# Side-chain preferences of a minibinder against a Thiomicrospira thiol reductase

The target is a glutathione-dependent thiol reductase from Thiomicrospira, and the sequence used here may represent a single domain of it. The site comprises a helical surface and its adjoining loops.

Target sequence: MILYGIANCDTVRKAKKLLEQAAHPFRFHDFRKEGLTPTMIQAWLAYADYSQLINKRSTTWKGLNESEQQAIESQDLERVCQHPTLIKRPLLDTGSKLLIGFNASEYQSL

Starting minibinder, 70 residues: HRHLTRREMRRLVRRIARAVRRTIRRTGPSPEVQAILYRMLERLREGFEGPPEVFESRARTLINILKIVQ

Folding the sequences together gives this model.
């Protein structure tokens, strides 16, 4: 399994703790250290709809101008990758599904 | 905010499905990439019964990845 996010995010820490407590082997991918690529997003889109991945409540989204927002709404993945904090966190790729955000019930039923 | 008609959606599904099969045949992508393409096509077909904006978003996604794979 691969857990994606930013290391000092509270929901990411909760997700890590639950996976470790259940002894689920996983690798953590930190967007700030390892980056975000269009190829990664395309792999997630096999299991999720685009709108599910984008956090429009974030200060990152609110700080974008209308042209940038329109490009991202039209699935300009290169623009999304320039702003990794747009991606909802955490993401857990289980190999068969993608868990978006932290929900303890979803993690406990793995 | 004009959405595709059901006739346009059916034509688009057929066109995309042919493009997926042609892309896989011509480029021979990895088994992982093939699985992604077929799953996205499955999700596109499942979207036919739902809200038109979901179908259109899935169609855009699959078209975009086909451009990159080709």
């Amino acid at each position: 399994m691969i857990l994606y996010g930013i290391a000092n995010c509270d929901t990411v820490r909760k997700a890590k703790k639950l996976l470790e407590q259940a002894a689920h082997p996983f690798r953590f991918h930190d967007f700030r250290k390892e980056g975000l690529t269009p190829t990664m997003i395309q792999a997630w889109l096999a299991y999720a709809d685009y709108s599910q991945l984008i956090n429009k409540r974030s200060t990152t989204w609110k700080g974008l101008n209308e042209s940038e927002q329109q490009a991202i709404e039209s699935q300009d993945l290169e623009r999304v990758c320039q702003h990794p904090t747009l991606i909802k966190r955490p993401l857990l790729d289980t190999g068969s599904k993608l868990l978006i955000g932290f929900n303890a019930s979803e993690y406990q039923s793995l | 905010h004009r959405h595709l008609t059901r006739r346009e959606m059916r034509r688009l599904v057929r066109r995309i499905a042919r493009a997926v099969r042609r892309t896989i045949r011509r480029t021979g992508p990895s088994p992982e990439v093939q699985a992604i393409l077929y799953r996205m096509l499955e999700r596109l077909r499942e979207g036919f019964e739902g809200p038109p904006e979901v179908f259109e978003s899935r169609a855009r996604t699959l078209i975009n990845i086909l451009k990159i794979v080709q």

On the target, the site includes the helical residues P38, T39, Q42, A43, L45, A46, Y47, Y50 and S74, together with A48, D49 and Q75 in loops. The binder faces it with helices 2 and 3. Each trial edits the working design, the best variant up to that point, and is compared with it. All structures and binding effects described here are computed predictions, and none is an experimental observation.

## The target segment from A46 to D49

Trial 1 makes the edit R43L in binder helix 2, where the arginine rests against target A46 and A48 and forms a salt bridge with target D49. Predicted binding is much weaker, and the variant cannot be placed on the target with confidence. Leucine is short, branched and uncharged, so it probably lacks both the reach and the polar end that suit this loop.

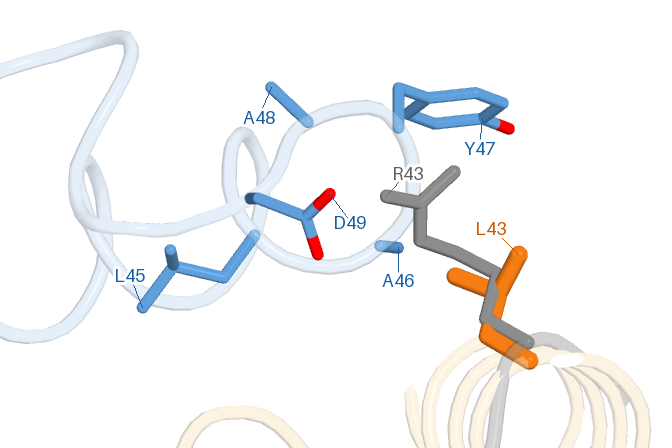
R43L beside target L45, A46, Y47, A48 and D49, with the old side chain in gray, the new one in orange and target residues in blue. Here and below, any dashes link polar atoms that lie close in one sampled model; a bond that most other predictions lack is treated as absent in the text.

Trial 2 tests R58Y in binder helix 3, replacing another arginine paired with target D49. The result is a large predicted loss, with no reliable bound arrangement. Tyrosine can donate a hydrogen bond but carries no positive charge, which suggests that charge pairing matters here, although a poor fit of the ring could also contribute.

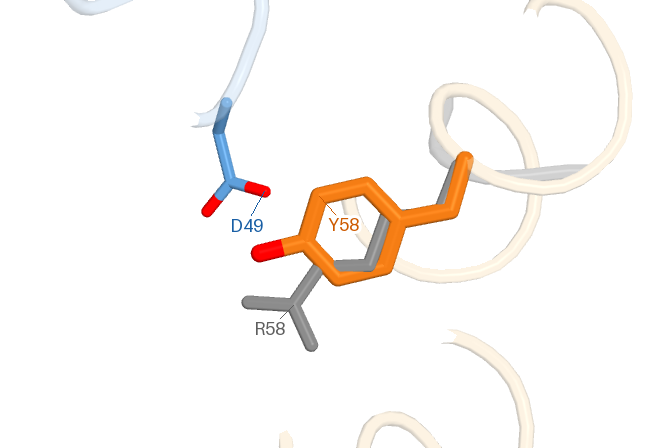
R58Y and target D49, with the variant superimposed on the earlier design's pose.

Trial 3, R43Y, returns to the binder arginine that spans target A46, A48 and D49. The variant is predicted to bind more weakly. The tyrosine lies along target A46 through D49 and hydrogen bonds to both the backbone and side chain of D49. Elsewhere, binder I36 shifts from target A46 toward Q42, and binder S57 loses its hydrogen bonds to target Q75. The new contacts apparently do not repay the loss of those bonds and the salt bridge.

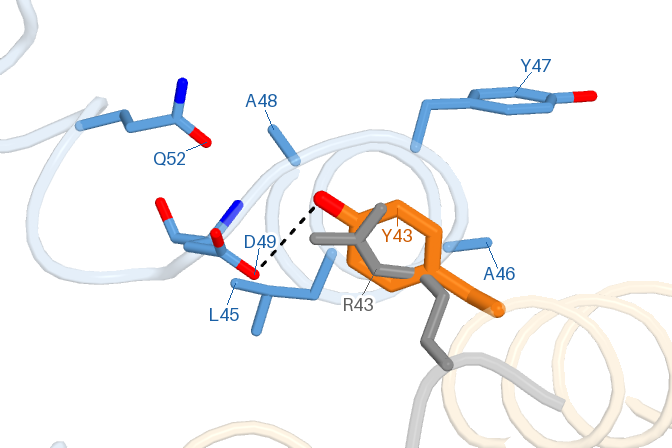
R43Y with target L45 through D49 and Q52.

Trial 4 introduces R43M at the same contact with target A46, A48 and D49. This edit is expected to hurt. Methionine covers target A46, Y47 and A48, and binder R58 settles against target D49, but position 43 has no salt bridge. A flexible nonpolar chain seems to replace the arginine's stem while leaving the role of its charged tip unfilled.

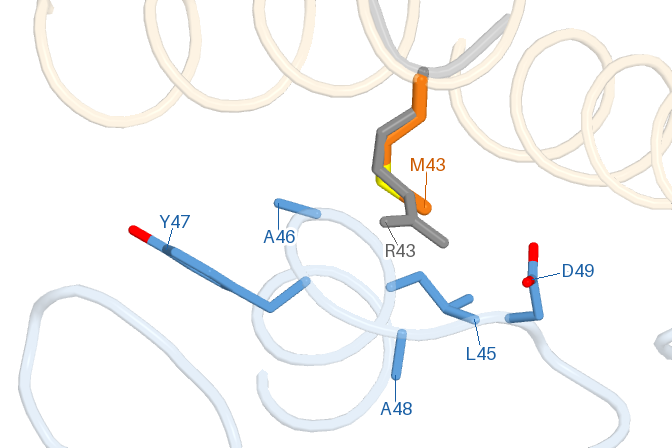
R43M with target L45 through D49.

Trial 5 makes R39M in binder helix 2, where the arginine lies against target A46 and Y47 and hydrogen bonds to the A46 backbone. Predicted binding is weaker, so the starting sequence remains the working design. Methionine touches the same residues but cannot donate the hydrogen bond, which is the likely cost.

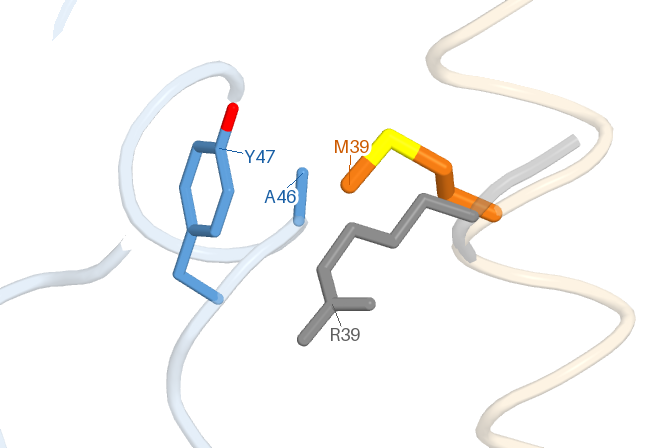
R39M beside target A46 and Y47.

## The target helix bearing Q42 and A46

Trial 6 tests I68F near the end of binder helix 3, where isoleucine only grazes target Q42. The variant is predicted to bind more tightly and becomes the working design. Phenylalanine rests against target Q42, and turning a marginal contact into a definite one plausibly explains the gain.

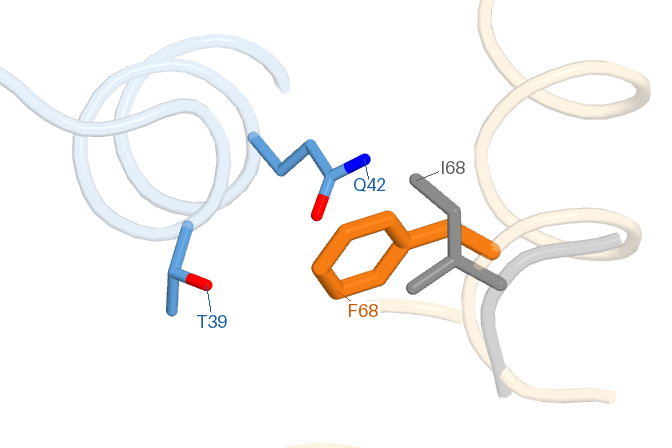
I68F near target T39 and Q42.

Trial 7, R39E, replaces the binder arginine that contacts target Y47 and A46 and bonds to the latter's backbone. Predicted binding is far weaker, and no dependable complex emerges. Like methionine, glutamate cannot donate a hydrogen bond to a backbone carbonyl. Its negative charge may also be repelled by that oxygen, which would account for the larger penalty.

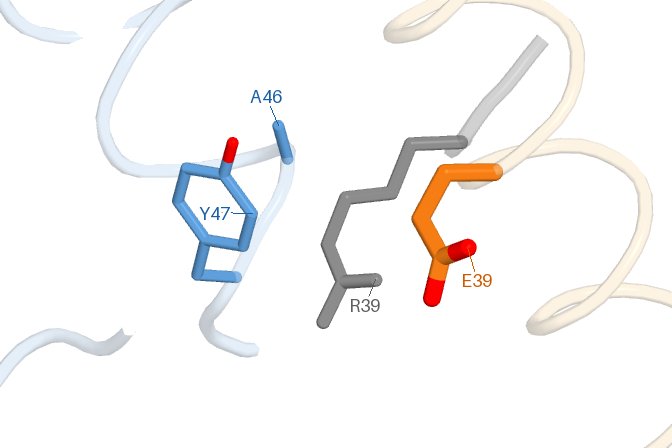
R39E beside target A46 and Y47.

Trial 8 introduces V33M in binder helix 2, at a position with no persistent target contact. The edit is expected to help and is carried forward alongside I68F. Methionine just reaches target Q42. Its length may extend the edge of the interface, but so faint a contact explains the gain only in part.

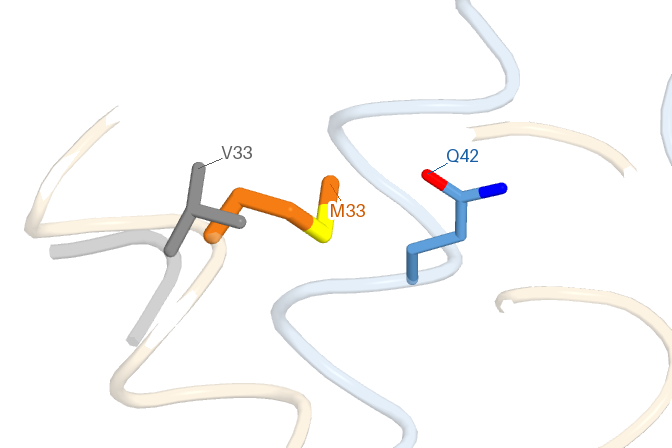
V33M and target Q42.

Trial 9 makes I36M in binder helix 2, where isoleucine now sits against target Q42, A43 and A46. The outcome is a predicted loss. Methionine retains only target A46, and binder R43 loses its own contact with that alanine. The compact, branched isoleucine probably fits this shallow surface better than a longer, flexible chain.

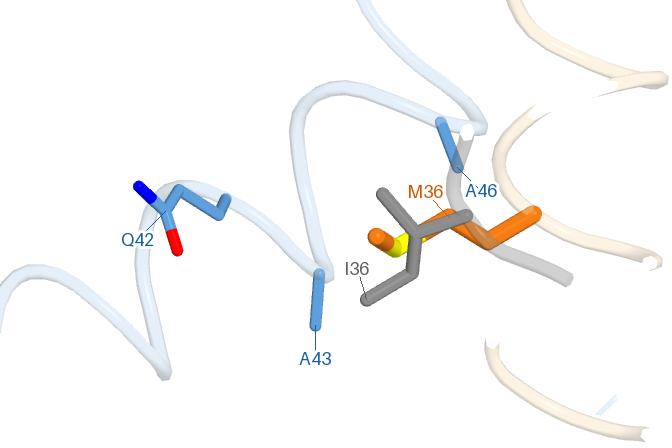
I36M with target Q42, A43 and A46.

## The surface spanning target Q42, L45 and Q75

Trial 10 tests T61Y in binder helix 3, where threonine touches target L45 and hydrogen bonds to target Q75. The variant is predicted to bind much more weakly, and its position on the target is uncertain. Threonine offers a methyl and a hydroxyl group within a small volume. Tyrosine probably crowds the space and carries its hydroxyl too far out.

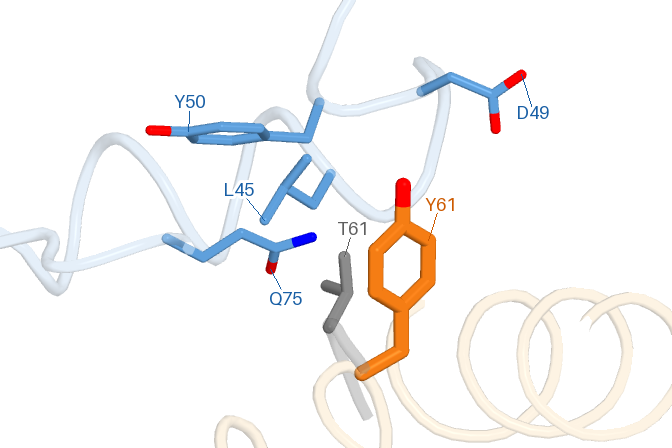
T61Y among target L45, D49, Y50 and Q75.

Trial 11, I36Y, puts an aromatic ring in place of the binder isoleucine that meets target Q42, A43 and A46. The predicted loss is large, with no trustworthy placement of the binder. Together with I36M, this suggests that the helices approach too closely here to accommodate a long or bulky side chain.

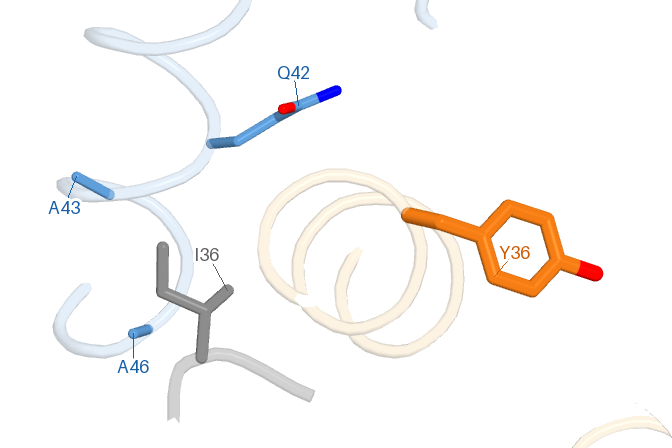
I36Y overlaid on the earlier design's pose, with target Q42, A43 and A46.

Trial 12 introduces N64H in binder helix 3, where asparagine lightly brushes target S74 and Q75. Predicted binding is much weaker. Histidine hydrogen bonds to the backbone of target S74 and lies against target Q75, while binder R60 loses its contact with that glutamine. The ring may displace the arginine, but the contacts alone do not explain a loss of this size.

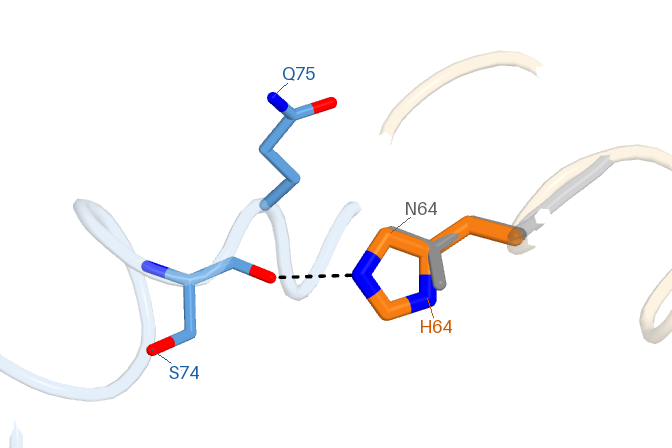
N64H beside target S74 and Q75.

Trial 13 makes I65T in binder helix 3, where isoleucine contacts target Q42. Predicted binding is stronger, and the edit joins V33M and I68F in the working design. Threonine keeps the contact with target Q42. Binder M40 exchanges target A46 for Q42, and binder F68 now also reaches target P38. The smaller side chain may let its neighbors settle around the glutamine, as no new hydrogen bond appears.

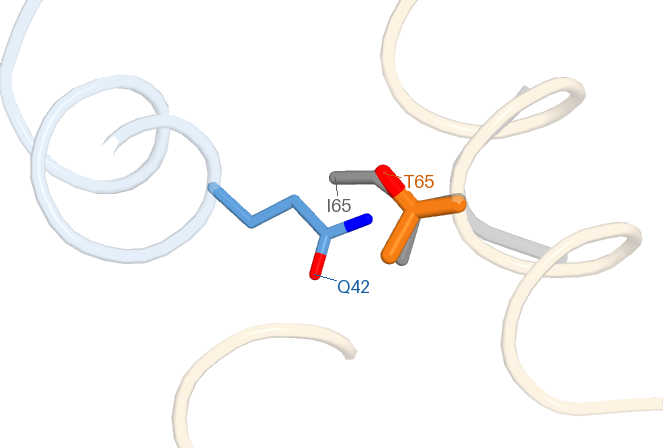
I65T and target Q42.

Trial 14 tests M40V in binder helix 2, where methionine lies across target Q42 and L45. The edit is expected to hurt substantially, and the model finds no convincing way to dock the variant. Valine is probably too short to reach these residues, and it is also less favorable in a helix.

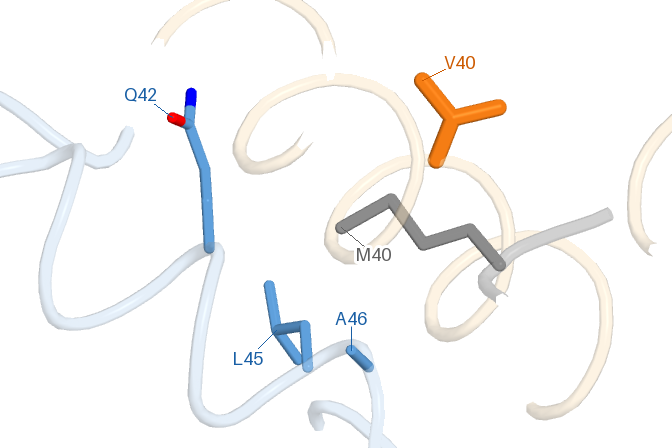
M40V superimposed on the earlier design's pose, with target Q42, L45 and A46.

## The rim and center of the interface

Trial 15, F68D, replaces the binder ring that rests on target P38 and Q42. Predicted binding is about the same, and the working design keeps F68. Aspartate hydrogen bonds to target Q42, while binder I36 loses contact with that residue. Position 68 appears able to engage the glutamine through either packing or a polar bond, to similar effect.

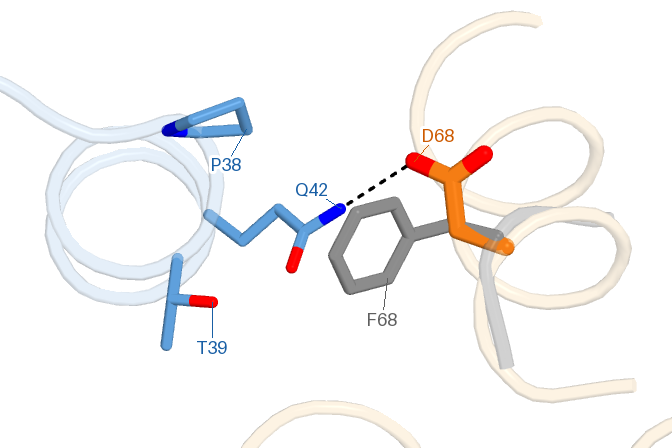
F68D near target P38, T39 and Q42.

Trial 16 introduces A35R in binder helix 2, where alanine has no lasting contact with the target. Predicted binding is essentially unchanged, and the edit is not retained. Arginine also finds no steady partner, although binder I36 picks up target A46. The position probably tolerates the added size and charge because it lies outside the contact surface.

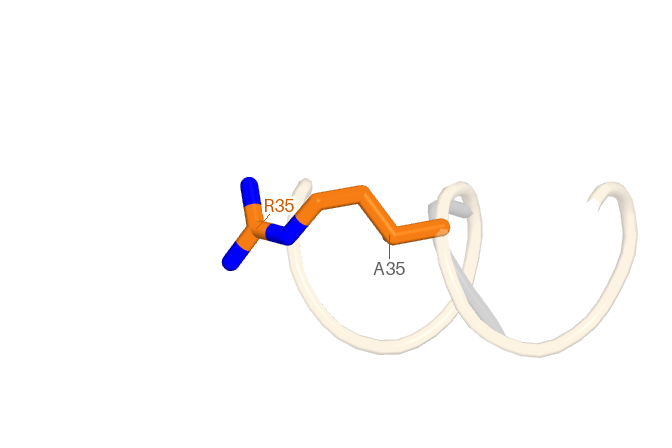
A35R, with no target residue near enough to be drawn.

Trial 17 makes T61N, where the binder threonine touches target L45 and now bonds to target Q75 through both its backbone and its side chain. The result is a large predicted loss. Asparagine keeps the contact with target L45 and a hydrogen bond to target Q75, but the backbone bonds from binder positions 57 and 61 to that glutamine disappear. Binder I36 and M40 both leave target Q42, with M40 moving onto target A46. As with tyrosine, a side chain that extends beyond threonine seems to disturb the seating of the binder.

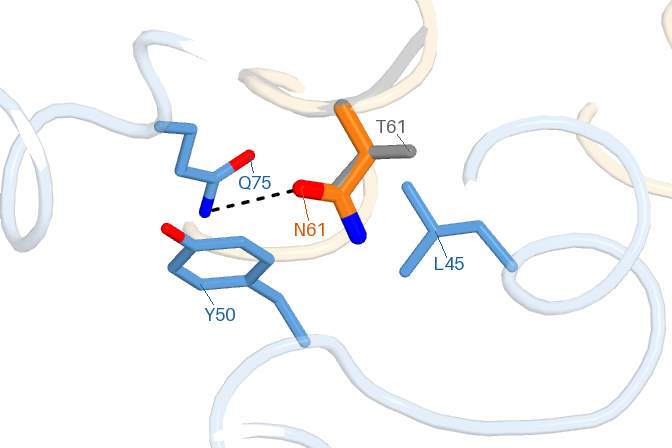
T61N among target L45, Y50 and Q75.

Trial 18 tests M40A, trimming the binder side chain that spans target Q42 and L45. The variant is predicted to bind far more weakly and has no well-defined bound position. Alanine favors helices, so the result it shares with valine points to lost nonpolar reach as the likelier cause in both cases.

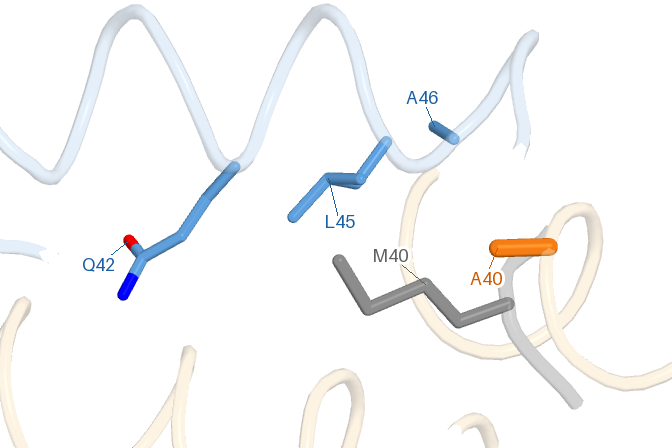
M40A overlaid on the earlier design's pose, with target Q42, L45 and A46.

Trial 19, R60K, changes the arginine in binder helix 3 that runs alongside target S74 and Q75. There is no appreciable change in predicted binding, and the working design keeps R60. Lysine contacts the same residues, suggesting that either long, positively charged side chain serves here.

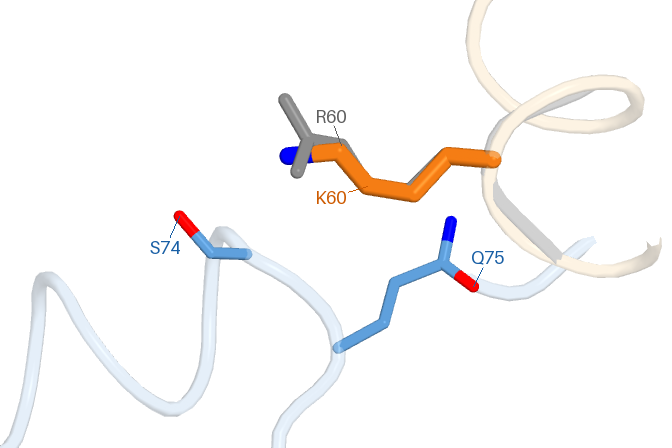
R60K beside target S74 and Q75.

## The interface as a whole

The best design in the series is V33M+I65T+I68F. It is predicted to bind much more tightly than the starting design, and its interface is modelled with confidence.

Final sequence: HRHLTRREMRRLVRRIARAVRRTIRRTGPSPEMQAILYRMLERLREGFEGPPEVFESRARTLINTLKFVQ

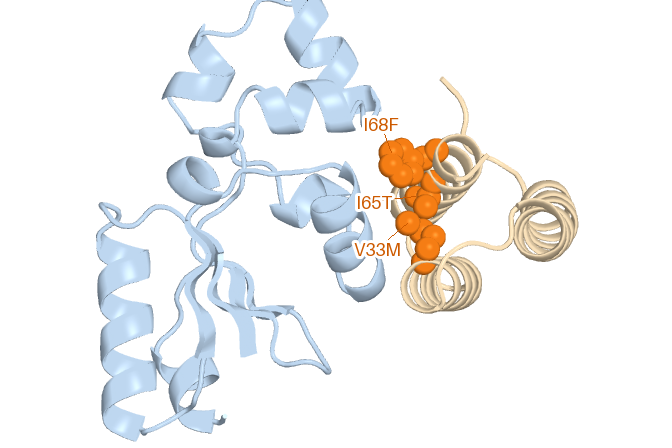
The final complex, with the target in pale blue, the binder in pale orange and side chains that differ from the start as orange spheres.

The predictions favor a binder that meets the target's A46 to D49 segment with arginines. Binder R43 and R58 pair with target D49, and binder R39 donates a hydrogen bond to the backbone of target A46. Every neutral or acidic replacement tried at these positions weakens predicted binding, even when it preserves the packing.

At the center, the predictions favor closely matched shapes: a compact isoleucine at binder position 36, a long nonpolar methionine at 40, and a small threonine at 61, which joins binder S57 in holding target Q75. The changes to avoid are longer side chains at binder positions 36 and 61, shorter ones at 40, and histidine at 64.

Around target Q42, the preferred binder residues are methionine at 33, threonine at 65 and a side chain at 68 that engages the glutamine, with phenylalanine and aspartate performing similarly. Arginine at binder position 35 and lysine at 60 are tolerated but bring no predicted gain.